An antibody Fv against a bacterial antitoxin

The surface of the bacterial antitoxin covered by this antibody Fv consisted of an acidic helix with an exposed leucine, flanked by arginine-bearing loops. The heavy chain lay mainly over the helix, and the light chain faced the arginines. All structures and binding effects described here were computed and would need testing in the laboratory.

Target sequence: MGTMEDRIIVNPKIMLGKPVIKGTRITVEVILEKLAAGFTKEEILLDYPRLTEKDVHAVLEYASKLVRKLEPPKYAQTPFAKISR

Starting Fv: VH: EVQLQESGPGLVKPGGSLSLSCAASGFTFSSYRMSWVRQTPERGLEWVAYIISEGLTRYAPSTVKGRFTVSRDNAKNTLYLQMNSLTSEDTAVYYCAAVYSEEPHGFLYWGQGTLVTVSS VL: DIQMTQSPASLSASVGDRVTITCRASENIDNYLAWYQQKPGKSPKLLVYNADSLQEGVPSRFSGSGSGTDFSLTISSLQPEDFATYYCQHDYTAHITFGSGTKLEIK

This is the structural model for those sequences.
Amino acid sequence: MGTMEDRIIVNPKIMLGKPVIKGTRITVEVILEKLAAGFTKEEILLDYPRLTEKDVHAVLEYASKLVRKLEPPKYAQTPFAKISR
Amino acid sequence: EVQLQESGPGLVKPGGSLSLSCAASGFTFSSYRMSWVRQTPERGLEWVAYIISEGLTRYAPSTVKGRFTVSRDNAKNTLYLQMNSLTSEDTAVYYCAAVYSEEPHGFLYWGQGTLVTVSS
Amino acid sequence: DIQMTQSPASLSASVGDRVTITCRASENIDNYLAWYQQKPGKSPKLLVYNADSLQEGVPSRFSGSGSGTDFSLTISSLQPEDFATYYCQHDYTAHITFGSGTKLEIK
């Protein structure tokens, strides 16, 4: 999905460096907030006439990649747990 | 060849109702978001209503005030506008217009327009 | 709502002239501006989108510029077929609005 990744731009001069959809000031954050509030993709496209279905998919793909980078490390067995008294 | 063709009655009395349709051909209708745009010499072009491929709608708020309903039938390649409680201020040429959903750069296709006259 | 103010309302010019028409948005619309040409008895025709991108099939003498709130449409060498009314339009929000139009007439 290389073309989907090209749809999200991070520029310090635009929205204080928040990720935005390329060519807009619409943040990834605001689209995710609308989806979380129960708005459908179609309702978002209605409210943002310059957005496409691929833009909404790119927002989700971008968020998915961020979540993957934040996965916690595996828990290590503690020495007390191995000793188990 | 791309065509958008508006039809419907041209004359109605104040308080009356009128249904417009717009038949589309020469392109994949379901890939386009559709609008009704009206025009008078005094006010120029005025956006009336917008409908995306999935059927969700937006209306110009002060002009239509719940009097107009836009709909589409993607199987019949047809856009509709139901207008109720008409006043003389609704007299205009009505255009249907299309925006490509994948590249929503502006109204690419326009119909020829149909005159709606609201007069006693 | 975002208001689109066009100027001038009308303009007289001769074939071969360079003409500039302006459009001002009441708030920042980035580059979400289109220009349309409409000849008498005809429907509008898209000329420019994204403020400065020329629609396919539109002659290169037409150009758009601007971003934010101030936009212009320029015709570099006016031709007889360019006498028409020109409209700007934004789609920055779902409440789409047009400018009031600029009528370009032969001098």

Antibody residues carry the prefix H: (heavy) or L: (light) and are numbered sequentially along each chain; residues without a prefix belong to the target. Each mutant was compared with the parent sequence, meaning the best design up to that point.

The first replacement was H:T57V, in CDR-H2, where threonine had only grazed Leu46. The mutant ranked higher and became the parent sequence. Valine made equally marginal contact, neighbouring H:Leu56 lost its packing on Leu46, and H:Glu54 approached the like-charged Glu53, so the contacts did not explain the gain.

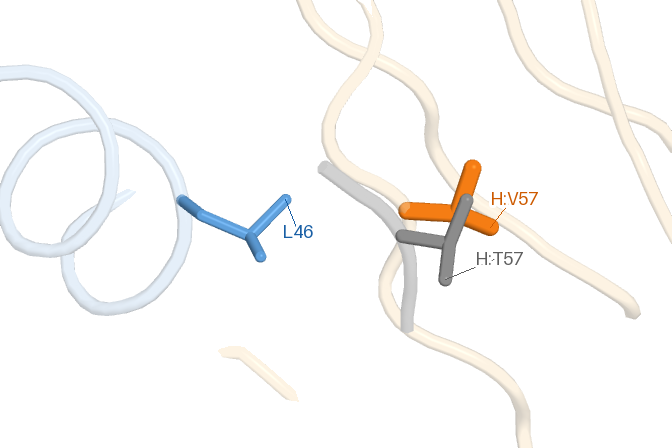
H:T57V beside Leu46, with the old side chain gray, the new one orange and target residues blue. Throughout, dashed lines are the polar contacts of just the one model drawn; the text follows the consensus of the predictions, so the two can differ.

L:D30G removed a CDR-L1 aspartate that packed against Arg25 and formed a salt bridge with it. The ranking was essentially unchanged, and aspartate stayed. Glycine scarcely reached Arg25, but a new hydrogen bond from L:Tyr32 to Thr24 and restored H:Leu56 packing may have compensated.

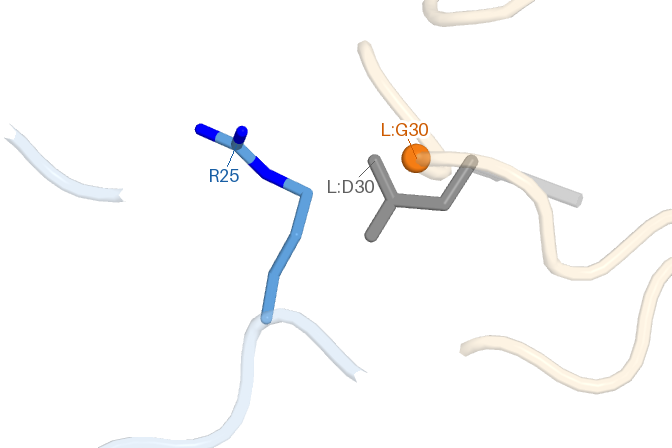
L:D30G beside Arg25.

H:Y50T, H:S101T and L:A94Y were introduced together. H:Tyr50 had lightly touched Leu46 and Pro49, H:Ser101 had brushed Thr52, and L:Ala94 had rested on Asp47. This mutant ranked far lower. It could not be placed reliably on the target, and no single replacement could be blamed.

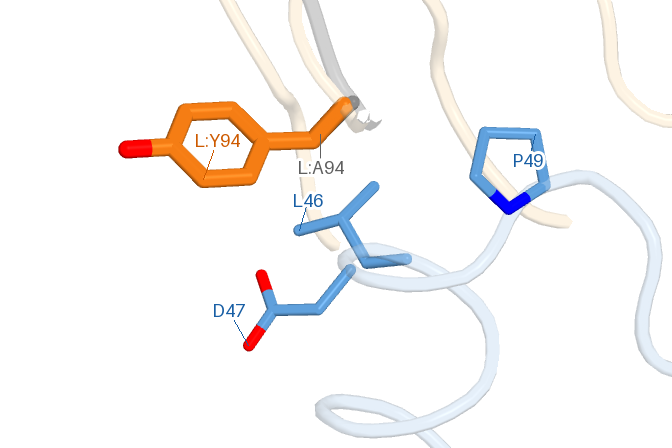
L:A94Y overlaid on the parent's pose, with Leu46, Asp47 and Pro49.

L:Y32A shortened a CDR-L1 side chain that lay against Thr24 and Arg50. It outperformed the parent sequence in silico and was adopted. Alanine still packed on Arg50, and L:Asn31 gained a hydrogen bond to that arginine, while L:Asp30 exchanged its Arg25 salt bridge for a hydrogen bond to the Arg25 backbone. Removing the ring probably let the loop settle more favorably.

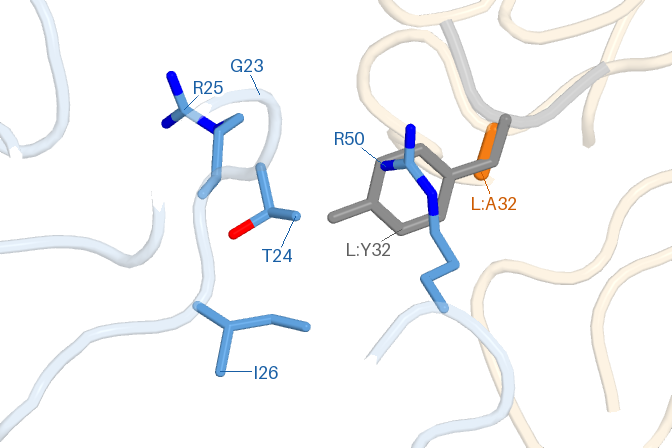
L:Y32A with Thr24, Arg25 and Arg50.

L:A94Y was then examined alone. The CDR-L3 alanine packed on Asp47 and shared a backbone-to-backbone hydrogen bond with it. The mutant ranked lower. Tyrosine kept the packing but lost the hydrogen bond, suggesting that its bulk hindered close approach of the backbones.

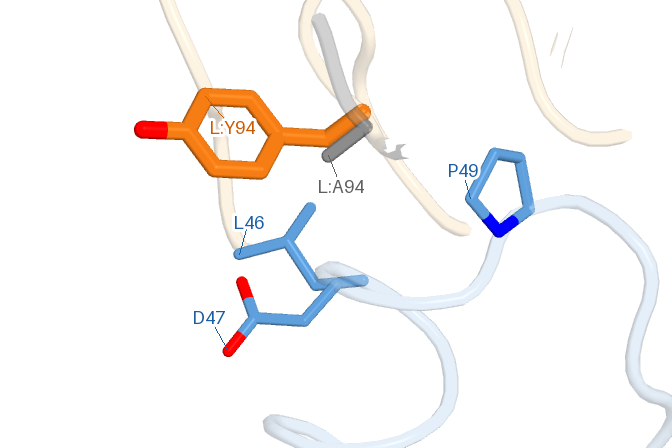
L:A94Y with Leu46, Asp47 and Pro49.

H:V57F put an aromatic ring where valine skimmed Leu46. It underperformed in silico. Phenylalanine made no better contact, H:Ile52 moved from Glu42 to Leu45, and H:Glu54 also left Glu42. The larger residue may have displaced CDR-H2 along the helix.

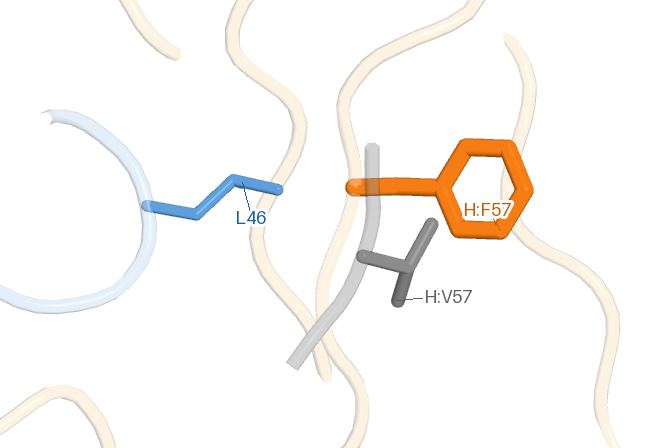
H:V57F beside Leu46.

In L:N28D, a CDR-L1 asparagine at the fringe of Arg25 acquired a negative charge. This mutant ranked higher and was carried forward. The aspartate formed a salt bridge with Arg25, and L:Asp30 recovered its own. Charge complementarity, achieved with almost no change in shape, was the likely cause.

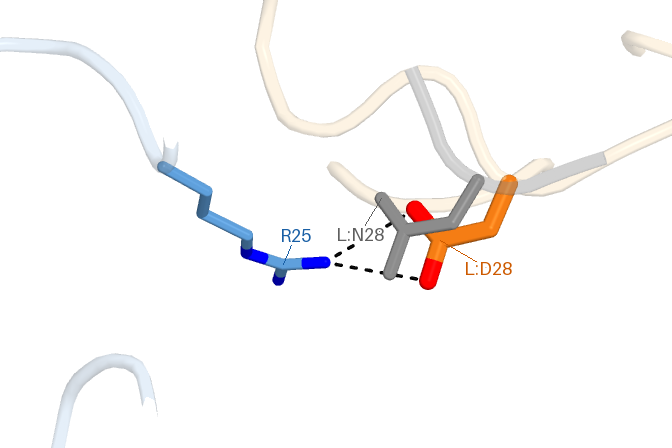
L:N28D beside Arg25.

H:R33Y replaced the CDR-H1 arginine that hydrogen-bonded to the backbone of Pro49 and Leu51. A lower ranking followed. Tyrosine lost these bonds and merely brushed Leu45, presumably because its hydroxyl could not imitate a flexible guanidinium donating to backbone carbonyls.

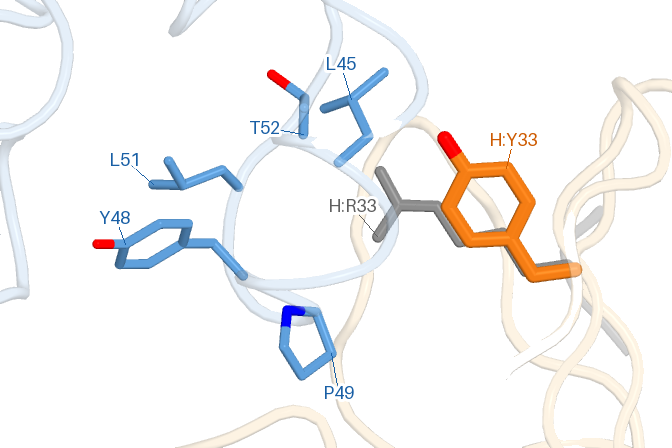
H:R33Y with Leu45, Pro49 and Leu51.

Another mutant combined H:I52L, H:Y100D and L:A94S. H:Ile52 had packed on Glu42 and Leu46, L:Ala94 on Asp47, and H:Tyr100 had no persistent target contact. It ranked about level with the parent sequence and was set aside. Leucine additionally reached Leu45, serine stayed on Asp47, aspartate remained clear of the target, and H:Glu102 formed a salt bridge with Lys54, all without net benefit.

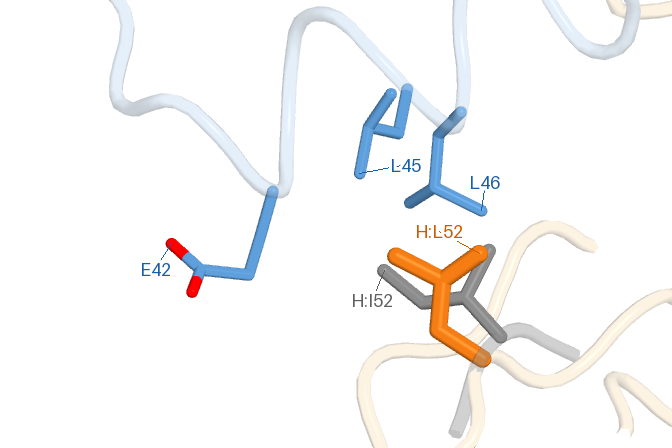
H:I52L with Glu42, Leu45 and Leu46.

On its own, L:A94S added a hydroxyl to the alanine lying against Asp47. The ranking held steady, and the parent sequence was retained. Serine packed in the same way, apparently small enough to fit.

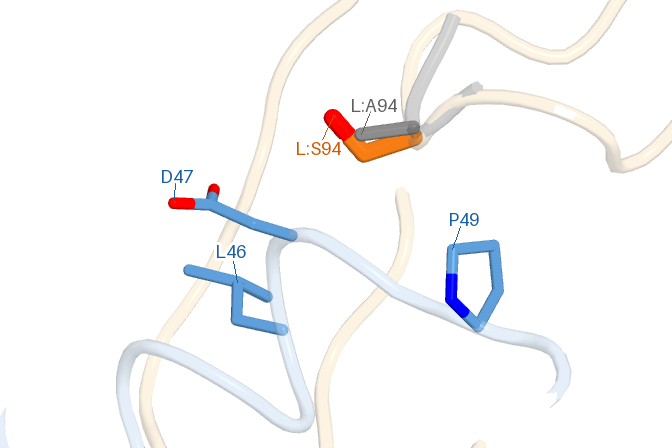
L:A94S with Leu46, Asp47 and Pro49.

L:A32V enlarged the alanine that packed on Arg50. The mutant underperformed by a wide margin in silico. Valine still touched Arg50, but L:Asp28 lost its salt bridge to Arg25, and L:Asp30 lost those to Arg25 and Arg50. Since even tyrosine had been accommodated earlier, branching next to the backbone may have disturbed the loop more than size did.

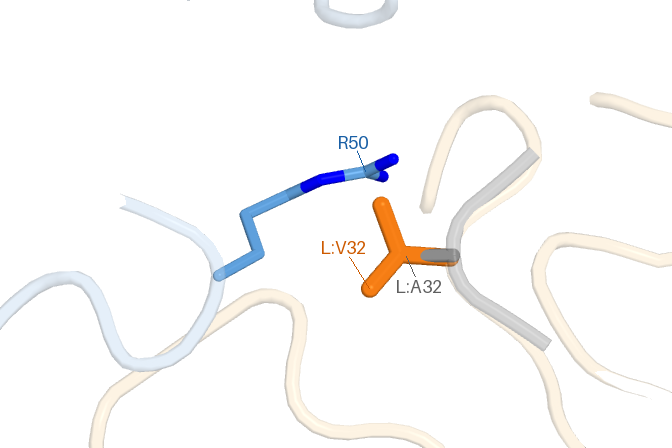
L:A32V beside Arg50.

H:E54K reversed the charge of a CDR-H2 glutamate that packed on Glu42 and lay near the negative charges of both Glu42 and Glu53. The mutant tied with the parent sequence and was not kept. Lysine formed a salt bridge with Glu42, but an exposed ion pair may gain little in competition with water.

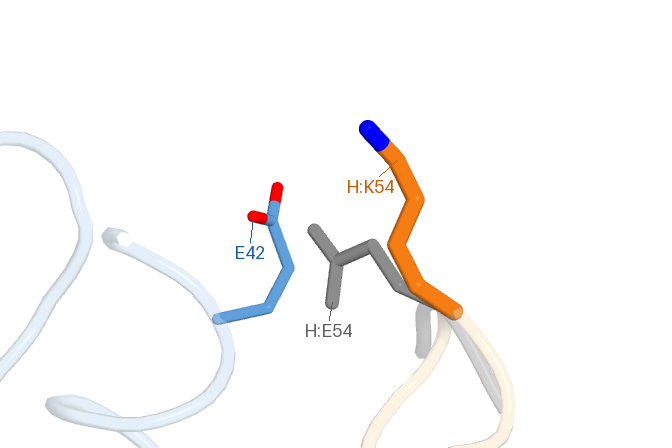
H:E54K beside Glu42.

H:E54K was next combined with H:V99T and L:A94S. The original glutamate and alanine contacted Glu42 and Asp47, respectively, while H:Val99 in CDR-H3 had no steady partner on the target. The combination outperformed the parent sequence in silico and succeeded it. Lysine packed on Glu42 without a salt bridge, serine stayed on Asp47, and threonine remained out of contact. H:Tyr50 gained packing and a backbone hydrogen bond at Leu46, and H:Arg33 packed on Pro49, although the backbone hydrogen bonds from H:Arg33 to Leu51 and L:Asn31 to Gly23 disappeared. The other replacements had been neutral singly and H:V99T was never isolated, so the credit belonged to the set.

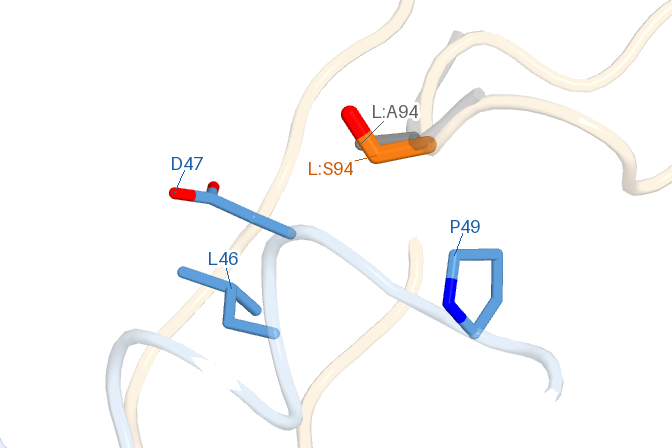
L:A94S from the combined mutant, with Leu46, Asp47 and Pro49.

H:Y100D, taken alone, altered a CDR-H3 tyrosine with no lasting target contact. It made no appreciable difference to the ranking and was dropped. Aspartate likewise found no partner, consistent with a position outside the interface.

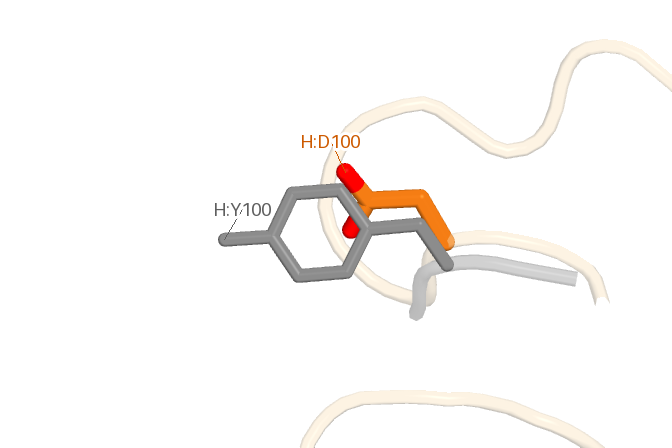
H:Y100D, with no target residue close enough to be drawn.

H:Y50F, L:Y92H and L:T93K were made together. H:Tyr50 had packed on Leu46 and Pro49 and hydrogen-bonded to the Leu46 backbone, while L:Tyr92 and L:Thr93 had grazed Arg50 and Pro49, respectively. The mutant ranked far lower, and no dependable binding geometry emerged. Loss of the H:Tyr50 hydroxyl or added positive charge near Arg50 could have contributed, but the effects were inseparable.

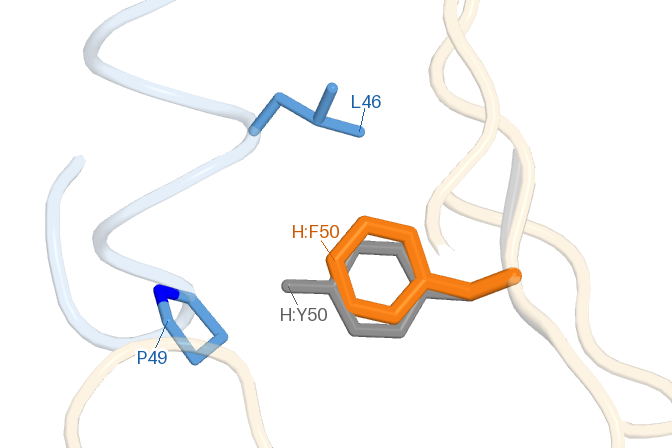
H:Y50F overlaid on the parent's pose, with Leu46 and Pro49.

H:P104V exchanged the CDR-H3 proline that lay against Arg50 and Thr52. It underperformed severely in silico, leaving the arrangement of the complex uncertain. Valine is also nonpolar, so proline's ring shape and restraint of the backbone were probably what mattered.

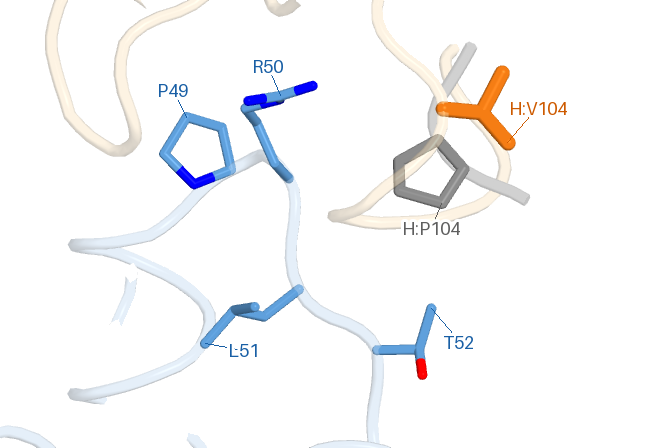
H:P104V overlaid on the parent's pose, with Arg50 and Thr52.

L:T93R placed a long, basic side chain in CDR-L3, where threonine just reached Pro49. The result ranked much lower. Arginine only skimmed Asp47, Tyr48 and Pro49, and the antibody shifted, losing the packing of H:Arg33 on Pro49 and H:Ile52 on Leu46. The site seemed to accommodate such a residue poorly, which would also fit the earlier mutant containing lysine.

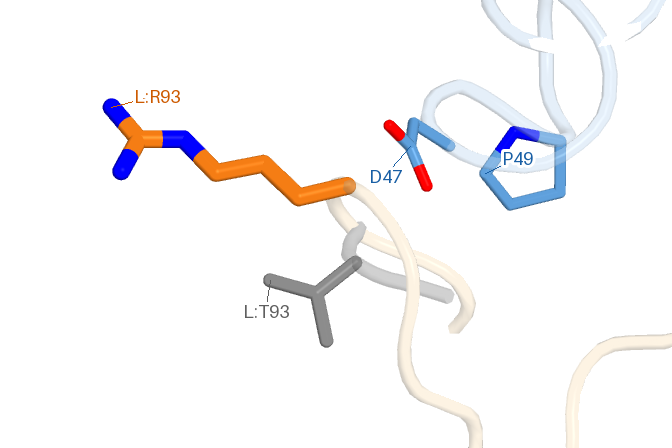
L:T93R with Asp47 and Pro49.

H:H105V changed a CDR-H3 histidine that had no consistent contact with the target. This mutant ranked far below the parent sequence. Valine made no steady contact either, and H:Lys54 even gained a salt bridge with Glu42. The contacts left the decline unexplained, though histidine may have supported the loop internally.

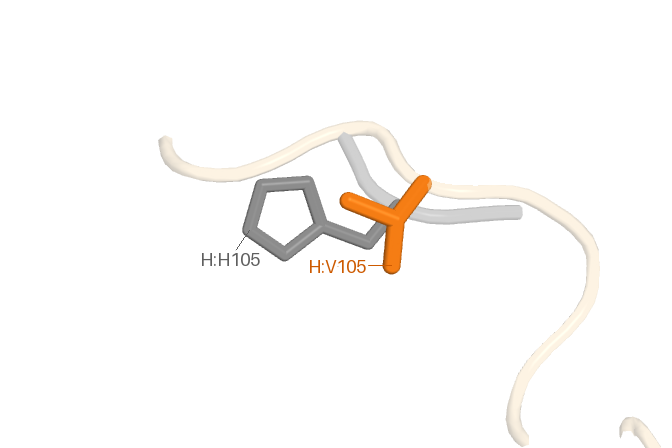
H:H105V, with no target residue near enough to be shown.

The best design carried H:E54K, H:T57V, H:V99T, L:N28D, L:Y32A and L:A94S. It ranked far higher than the starting Fv, and its interface was predicted with confidence.

Final Fv: VH: EVQLQESGPGLVKPGGSLSLSCAASGFTFSSYRMSWVRQTPERGLEWVAYIISKGLVRYAPSTVKGRFTVSRDNAKNTLYLQMNSLTSEDTAVYYCAATYSEEPHGFLYWGQGTLVTVSS VL: DIQMTQSPASLSASVGDRVTITCRASEDIDNALAWYQQKPGKSPKLLVYNADSLQEGVPSRFSGSGSGTDFSLTISSLQPEDFATYYCQHDYTSHITFGSGTKLEIK

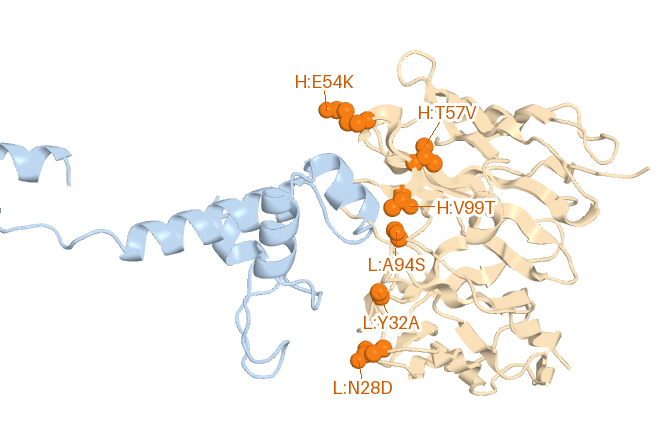
The whole final complex, with the target pale blue, the Fv pale orange and side chains differing from the start as orange spheres.

At the target's arginines, the predictions favored acidic and hydrogen-bonding partners: L:Asp28 and L:Asp30 for Arg25, and L:Asp30, L:Asp91, L:Asn31 and L:Asn50 for Arg50, with L:Ala32 and H:Pro104 packed alongside. On the helix, the preferred design covered Leu46 with the hydrophobic H:Tyr50, H:Ile52 and H:Leu56, and paired Asp47 with H:Arg58. H:Arg33 and H:Tyr50 supplied hydrogen bonds to the target backbone. Several of these residues were never varied alone, so their roles rested on modelled contacts.

The predictions also favored compact side chains at the margins, namely valine at H:57 and alanine or serine at L:94. They argued against aromatic rings at those positions or at H:33, valine at L:32, arginine at L:93, and giving up H:Pro104 or H:His105 for valine. An added salt bridge did not guarantee a higher rank, and a replacement generally fared best when it left the neighbouring loops engaged with the target.